# Fitting a minibinder to tetratricopeptide repeat domain 37

The site on this bilaterian protein, tetratricopeptide repeat domain 37, poses a problem of mixed chemistry. Its helices expose aliphatic and aromatic side chains among charged and polar ones, so a binder must cover greasy surface without stranding polar groups away from water.

Target sequence: MSSKEVKAALKSARDAIRNKEYKEALKHCKAVLKLEKNNYNAWVFIGVAASELEQPDQAQAAYKKATEIEPEQILAWQVWSQRIGY

The starting binder has 73 residues and three helices: MSEKEEKKLIKIKKKMVISLIKILFNQAAKKGDKKLFKKVEKIYKKFEKAEKNLNLEKAKKFISKLAKILIEQ

All structures here are predicted, and every change in binding is a computer model's judgement of an interface, not a measurement. Each trial alters the template, the best design so far.

## Helix 1 along the target's helices

Trial 1 makes K15E and S19N in helix 1. K15 rests against the target's Q60, while S19 hydrogen-bonds to that glutamine and touches the target's Y63. The modelled interface improves, and this becomes the template. E15 stays on Q60, N19 shifts to the target's T67, and the binder's I12 also reaches Q60, though M16 loses its backbone hydrogen bond there. The helix may sit better, but neither replacement can claim the credit alone.

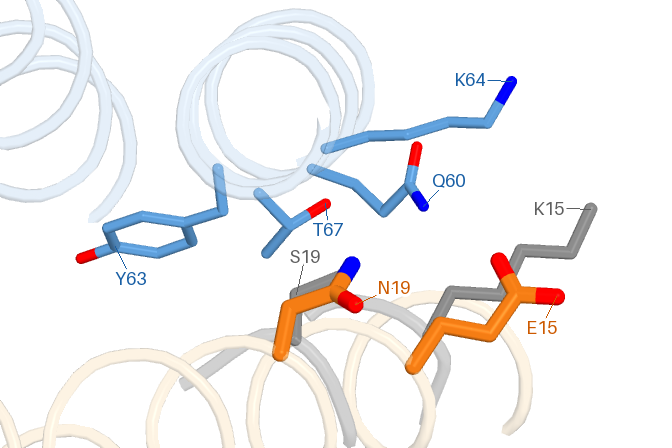
S19N and K15E near the target's Q60, Y63 and T67, with old side chains in gray, new ones in orange and target residues in blue. Dashes in these pictures mark polar contacts in a single prediction; the discussion ignores those that don't recur across predictions.

Trial 2 pairs I23V with Q27R. I23 lies against the target's V44, Y63 and T67, whereas Q27 only grazes the target's Y40. The variant ranks far lower, and the model cannot place it reliably. Valine may leave a hydrophobic gap, or arginine may crowd the edge.

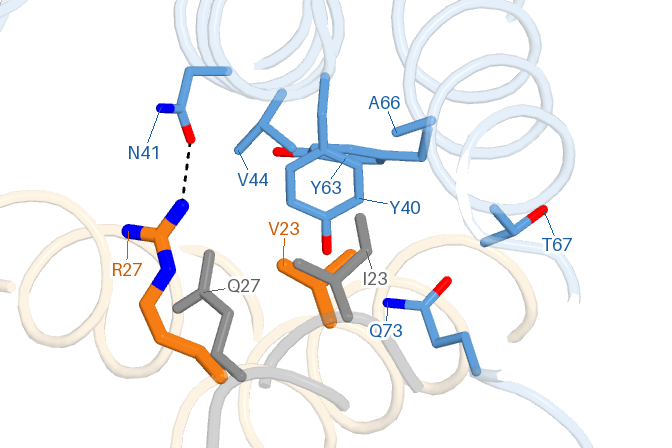
I23V and Q27R with the target's Y40, V44, Y63 and T67.

## The aromatic patch and the flanks

In trial 3, F25W enlarges a helix 1 ring touching the target's W77 and W80, and E48A trims a helix 2 residue with no lasting target contact. The ranking is essentially unchanged, so the template stays. W25 touches only W80, and the binder's E41 meets the target's I84. The larger ring seems merely to redistribute contacts.

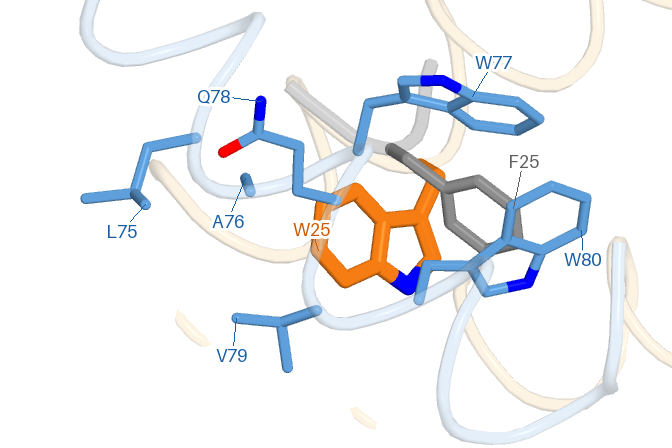
F25W beside the target's W77 and W80.

Trial 4 combines Y44K in helix 2 with E72D in helix 3. Y44 leans on the target's I84 and Y86, and the binder's E72 brushes the target's R14 and R18. The design ranks higher, and both replacements are carried forward. K44 makes no persistent contact, and D72 just reaches R18. In helix 1, K22 gains the target's T67 and A29 its W77, while N26 leaves the target's E72. Removing the tyrosine may let the binder settle differently, though that replacement is not isolated.

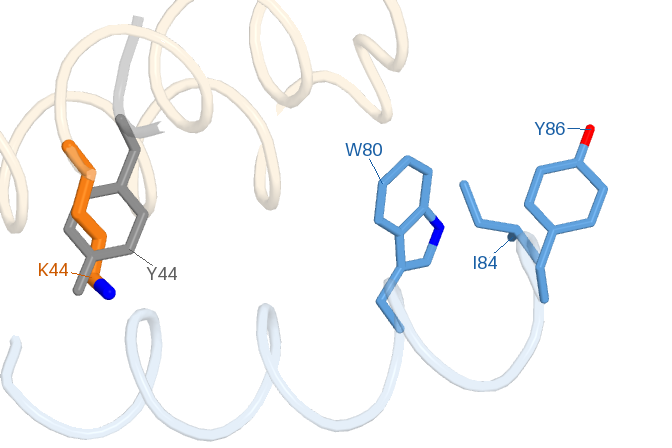
Y44K near the target's W80, I84 and Y86.

Trial 5 introduces L9P and E15L, where L9 touches the target's P56 and E15 its Q60. The pair is expected to hurt. L15 retains Q60, but P9 loses its contact. Proline lacks a backbone amide hydrogen and may distort helix 1.

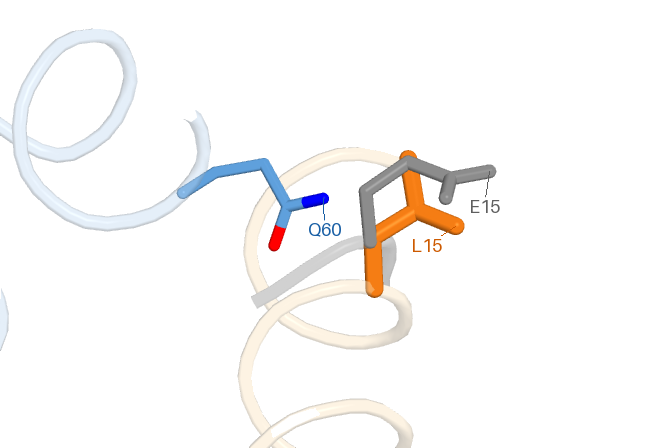
E15L beside the target's Q60.

Trial 6 makes I63T and L70R in helix 3, where I63 skims the target's S51 and L70 sits on its V44. The modelled interface deteriorates sharply. T63 still skims S51, and R70 keeps V44 while hydrogen-bonding to the target's N41; the binder's K34 loses the target's W80. A charge beside hydrophobic surface may cost more than the bond repays, and threonine could also weaken the helix.

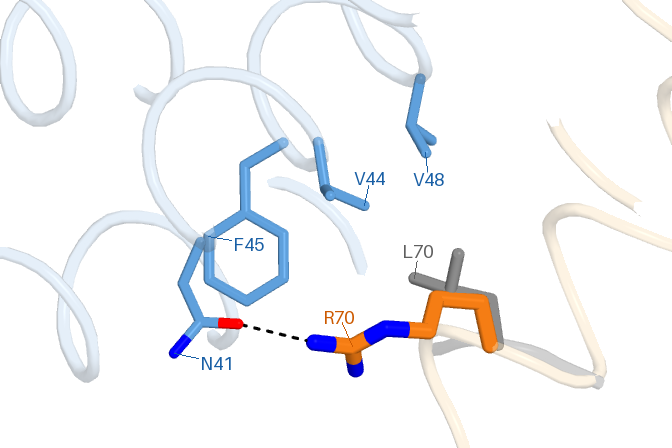
L70R among the target's N41, V44, F45 and V48.

## Helix 1 and its neighbours in helix 2

Trial 7 tries E15L with L20T. E15 adjoins the target's Q60, and L20 covers part of its Y63. The result ranks much lower, with no trustworthy binding arrangement. Short, branched threonine may fail to reach the tyrosine, although L15 could also contribute.

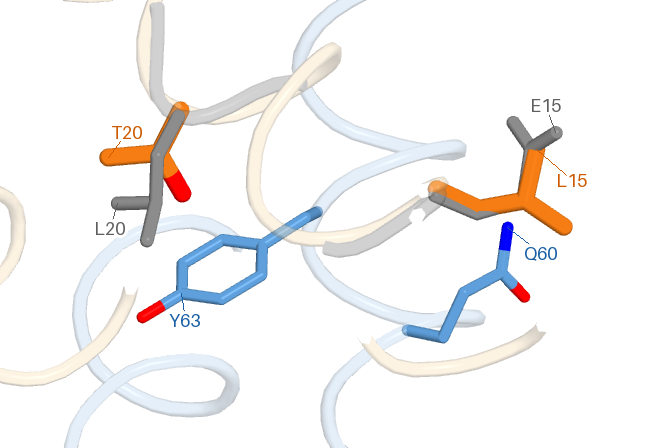
L20T and E15L, overlaid on the earlier design's pose, with the target's Q60 and Y63.

Trial 8 shortens E15, next to the target's Q60, with E15D, and changes the helix 2 ring on the target's W77 with F37L. The modelled interface holds level, and the template is retained. Both contacts survive, suggesting that a shorter acid and an aliphatic side chain can do these jobs.

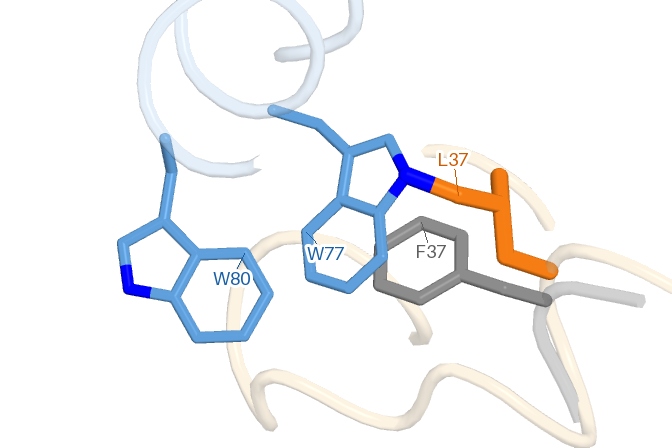
F37L near the target's W77 and W80.

Trial 9 brings E15K and K22Y to residues touching the target's Q60 and T67, respectively. This variant ranks lower. K15 adds the target's Y86. Y22 keeps T67, reaches the target's P71, Q73 and W77, and hydrogen-bonds to its backbone from E70 to E72. The binder's I18 gains the target's W77, W80 and I84, but A29, K34 and F37 all lose their tryptophan contacts. The new interactions may come at the price of a better arrangement.

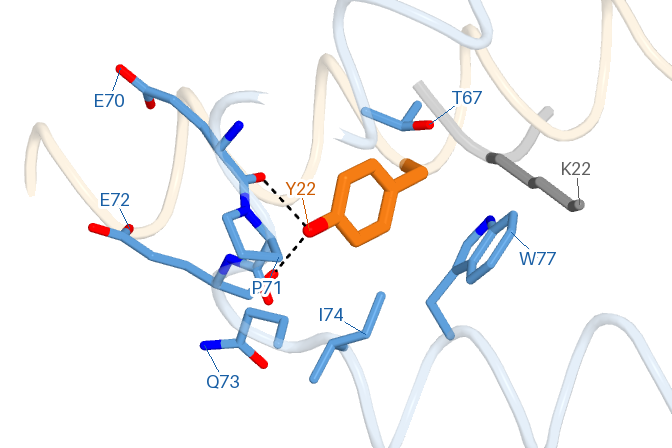
K22Y with the target's T67, its E70 to Q73 loop and W77.

Trial 10 combines F25L and F37L. In this template F25 has no consistent target contact, while F37 touches the target's W77. The modelled interface deteriorates. L25 grazes the target's I74, and L37 loses W77. Since F37L was tolerated in trial 8, F25L or the loss of both rings is the likelier cause, perhaps through looser packing within the binder.

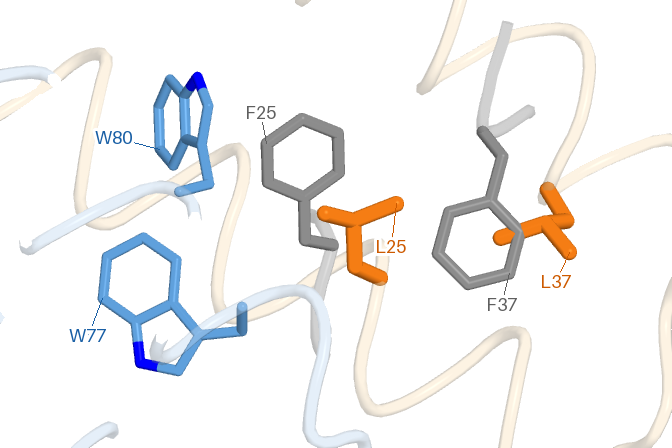
F37L and F25L near the target's W77 and W80.

Trial 11 applies E3P near the start of helix 1, clear of the target, and K34E in helix 2, where lysine touches the target's W80 and Y86. The ranking barely moves, and neither is kept. Neither new residue holds a target contact, so the lysine's contacts appear dispensable.

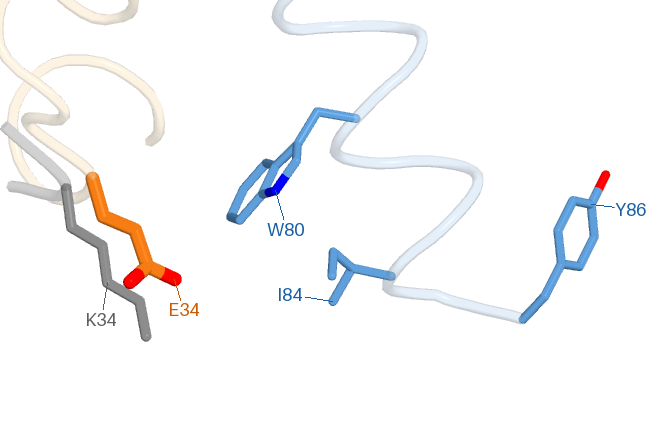
K34E near the target's W80, I84 and Y86.

In trial 12, K30S replaces a helix 1 lysine salt-bridged to the target's E70, and K34L replaces the one on its W80 and Y86. Together they are expected to hurt. L34 touches the target's W80 and I84, while S30 engages nothing. Given the tolerance at position 34 in trial 11, the lost salt bridge is the more plausible cause.

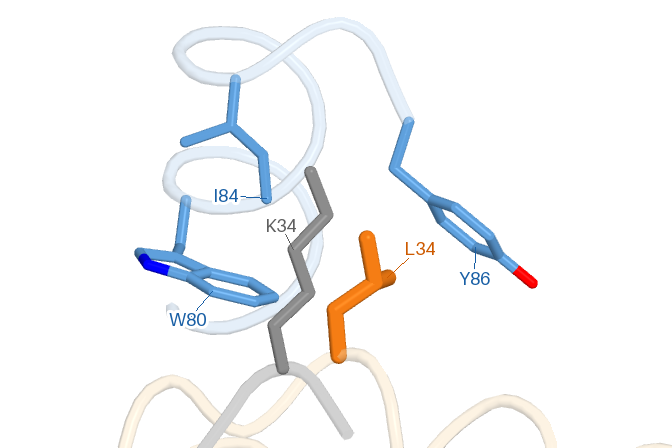
K34L with the target's W80, I84 and Y86.

## Around the target's V44 and Y63

Trial 13 makes K38R in helix 2, where lysine scarcely reaches the target's Y86, and L70K, on its V44. The design ranks far lower and has no dependable predicted placement. Alongside trial 6, this suggests that positive charge suits position 70 poorly, though both trials include a second replacement.

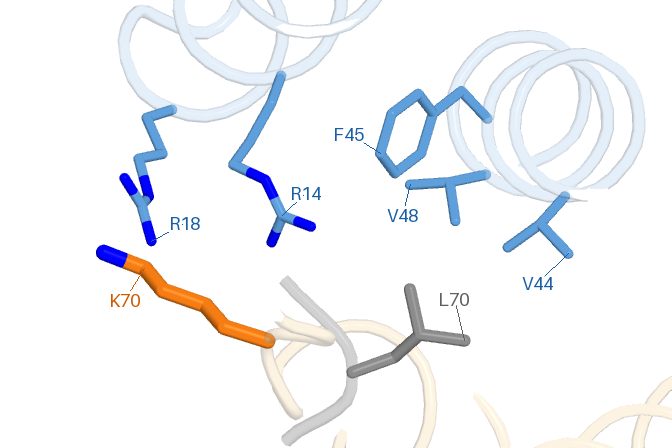
L70K, overlaid on the earlier design's pose, with the target's R14, R18, V44, F45 and V48.

Trial 14 uses E15H and N19M. E15 contacts the target's Q60, and N19 now touches its Y63 and T67. The pair is expected to make little difference, and the template stands. H15 hydrogen-bonds to Q60 and reaches the target's Y86, while M19 adds the target's Q60 and K64. The binder's I18 gains the target's W80, I84 and Y86, but A29, K34 and F37 leave the tryptophans. Gains and losses may cancel.

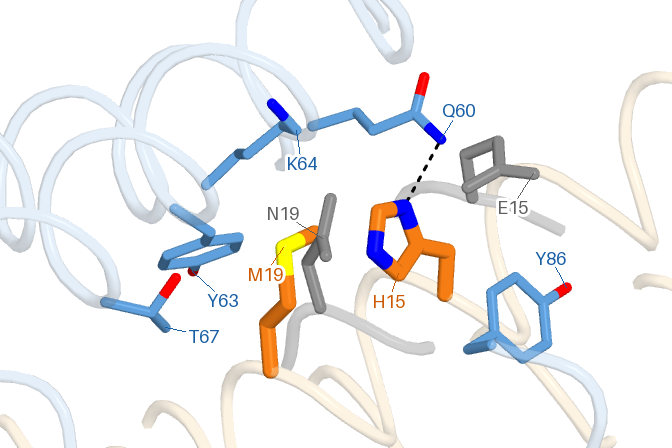
N19M and E15H with the target's Q60, Y63, K64, T67 and Y86.

Trial 15 makes L20Q, against the target's Y63, and L70I, against its V44. The modelled interface improves, giving a new template. Q20 stays against Y63 and adds a hydrogen bond to it, while I70 lightly touches the target's V44, V48 and Y63. Glutamine plausibly suits tyrosine by offering both carbon surface and a polar partner, and isoleucine keeps its position nonpolar. Their separate contributions are unknown.

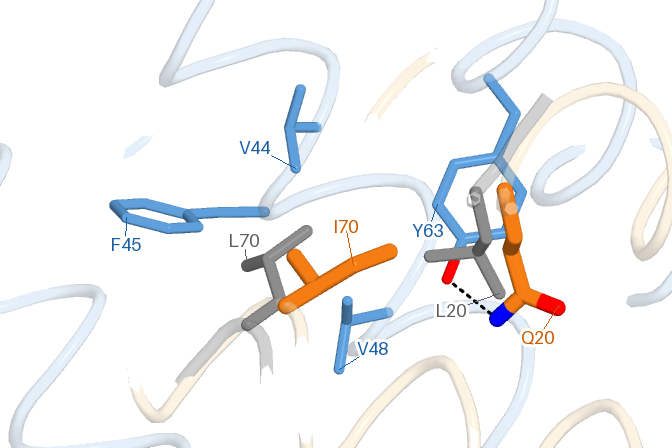
L70I and L20Q among the target's V44, F45, V48 and Y63.

Trial 16 pairs I12M with N19Q. I12 touches the target's P56 and Q60, and N19 its Y63 and T67. The variant ranks much lower. M12 adds the target's D57, and Q19 trades T67 for the target's K64, hydrogen-bonding to its backbone. The binder's K60 forms a salt bridge with the target's E54, while E15 loses Q60. These contacts do not readily explain so large a drop.

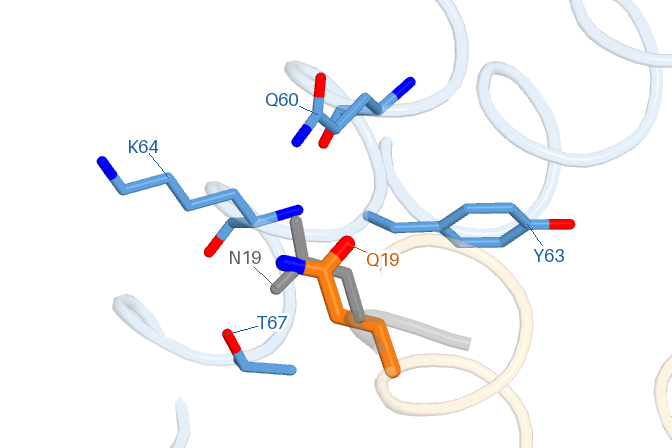
N19Q with the target's Q60, Y63, K64 and T67.

## What the site asks of a binder

The best design comes from trial 15 and carries K15E, S19N, L20Q, Y44K, L70I and E72D. It ranks far higher than the start, with a confidently predicted interface.

Final sequence: MSEKEEKKLIKIKKEMVINQIKILFNQAAKKGDKKLFKKVEKIKKKFEKAEKNLNLEKAKKFISKLAKIIIDQ

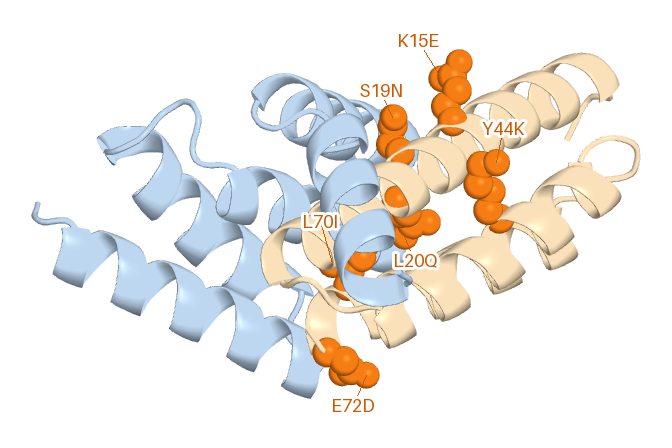
The final complex, with the target pale blue, the binder pale orange and side chains that differ from the start as orange spheres.

The predictions favor a hydrophobic stripe on helix 1: L9 and I12 on the target's P56, M16 spanning the target's S51 to Y63, and I23 on its V44, Y63 and T67. Helix 3 adds A67 on the target's V48 and I71 against its I17, R18, F45 and V48, although neither binder position was varied.

Polar partners border this stripe. The favored design has E15 by the target's Q60, N19 on its Y63 and T67, Q20 hydrogen-bonded to Y63, and N26 and K30 engaging its E70. Position 37 supplies a nonpolar contact with the target's W77, while position 34 appears more forgiving.

With the caution that replacements came in pairs, the predictions favor keeping position 70 nonpolar and retaining an aromatic ring at 25. They argue against proline at 9, tyrosine at 22, short side chains at 20, 23 or 30, and combining M12 with Q19. Extra contacts alone do not ensure a better modelled interface.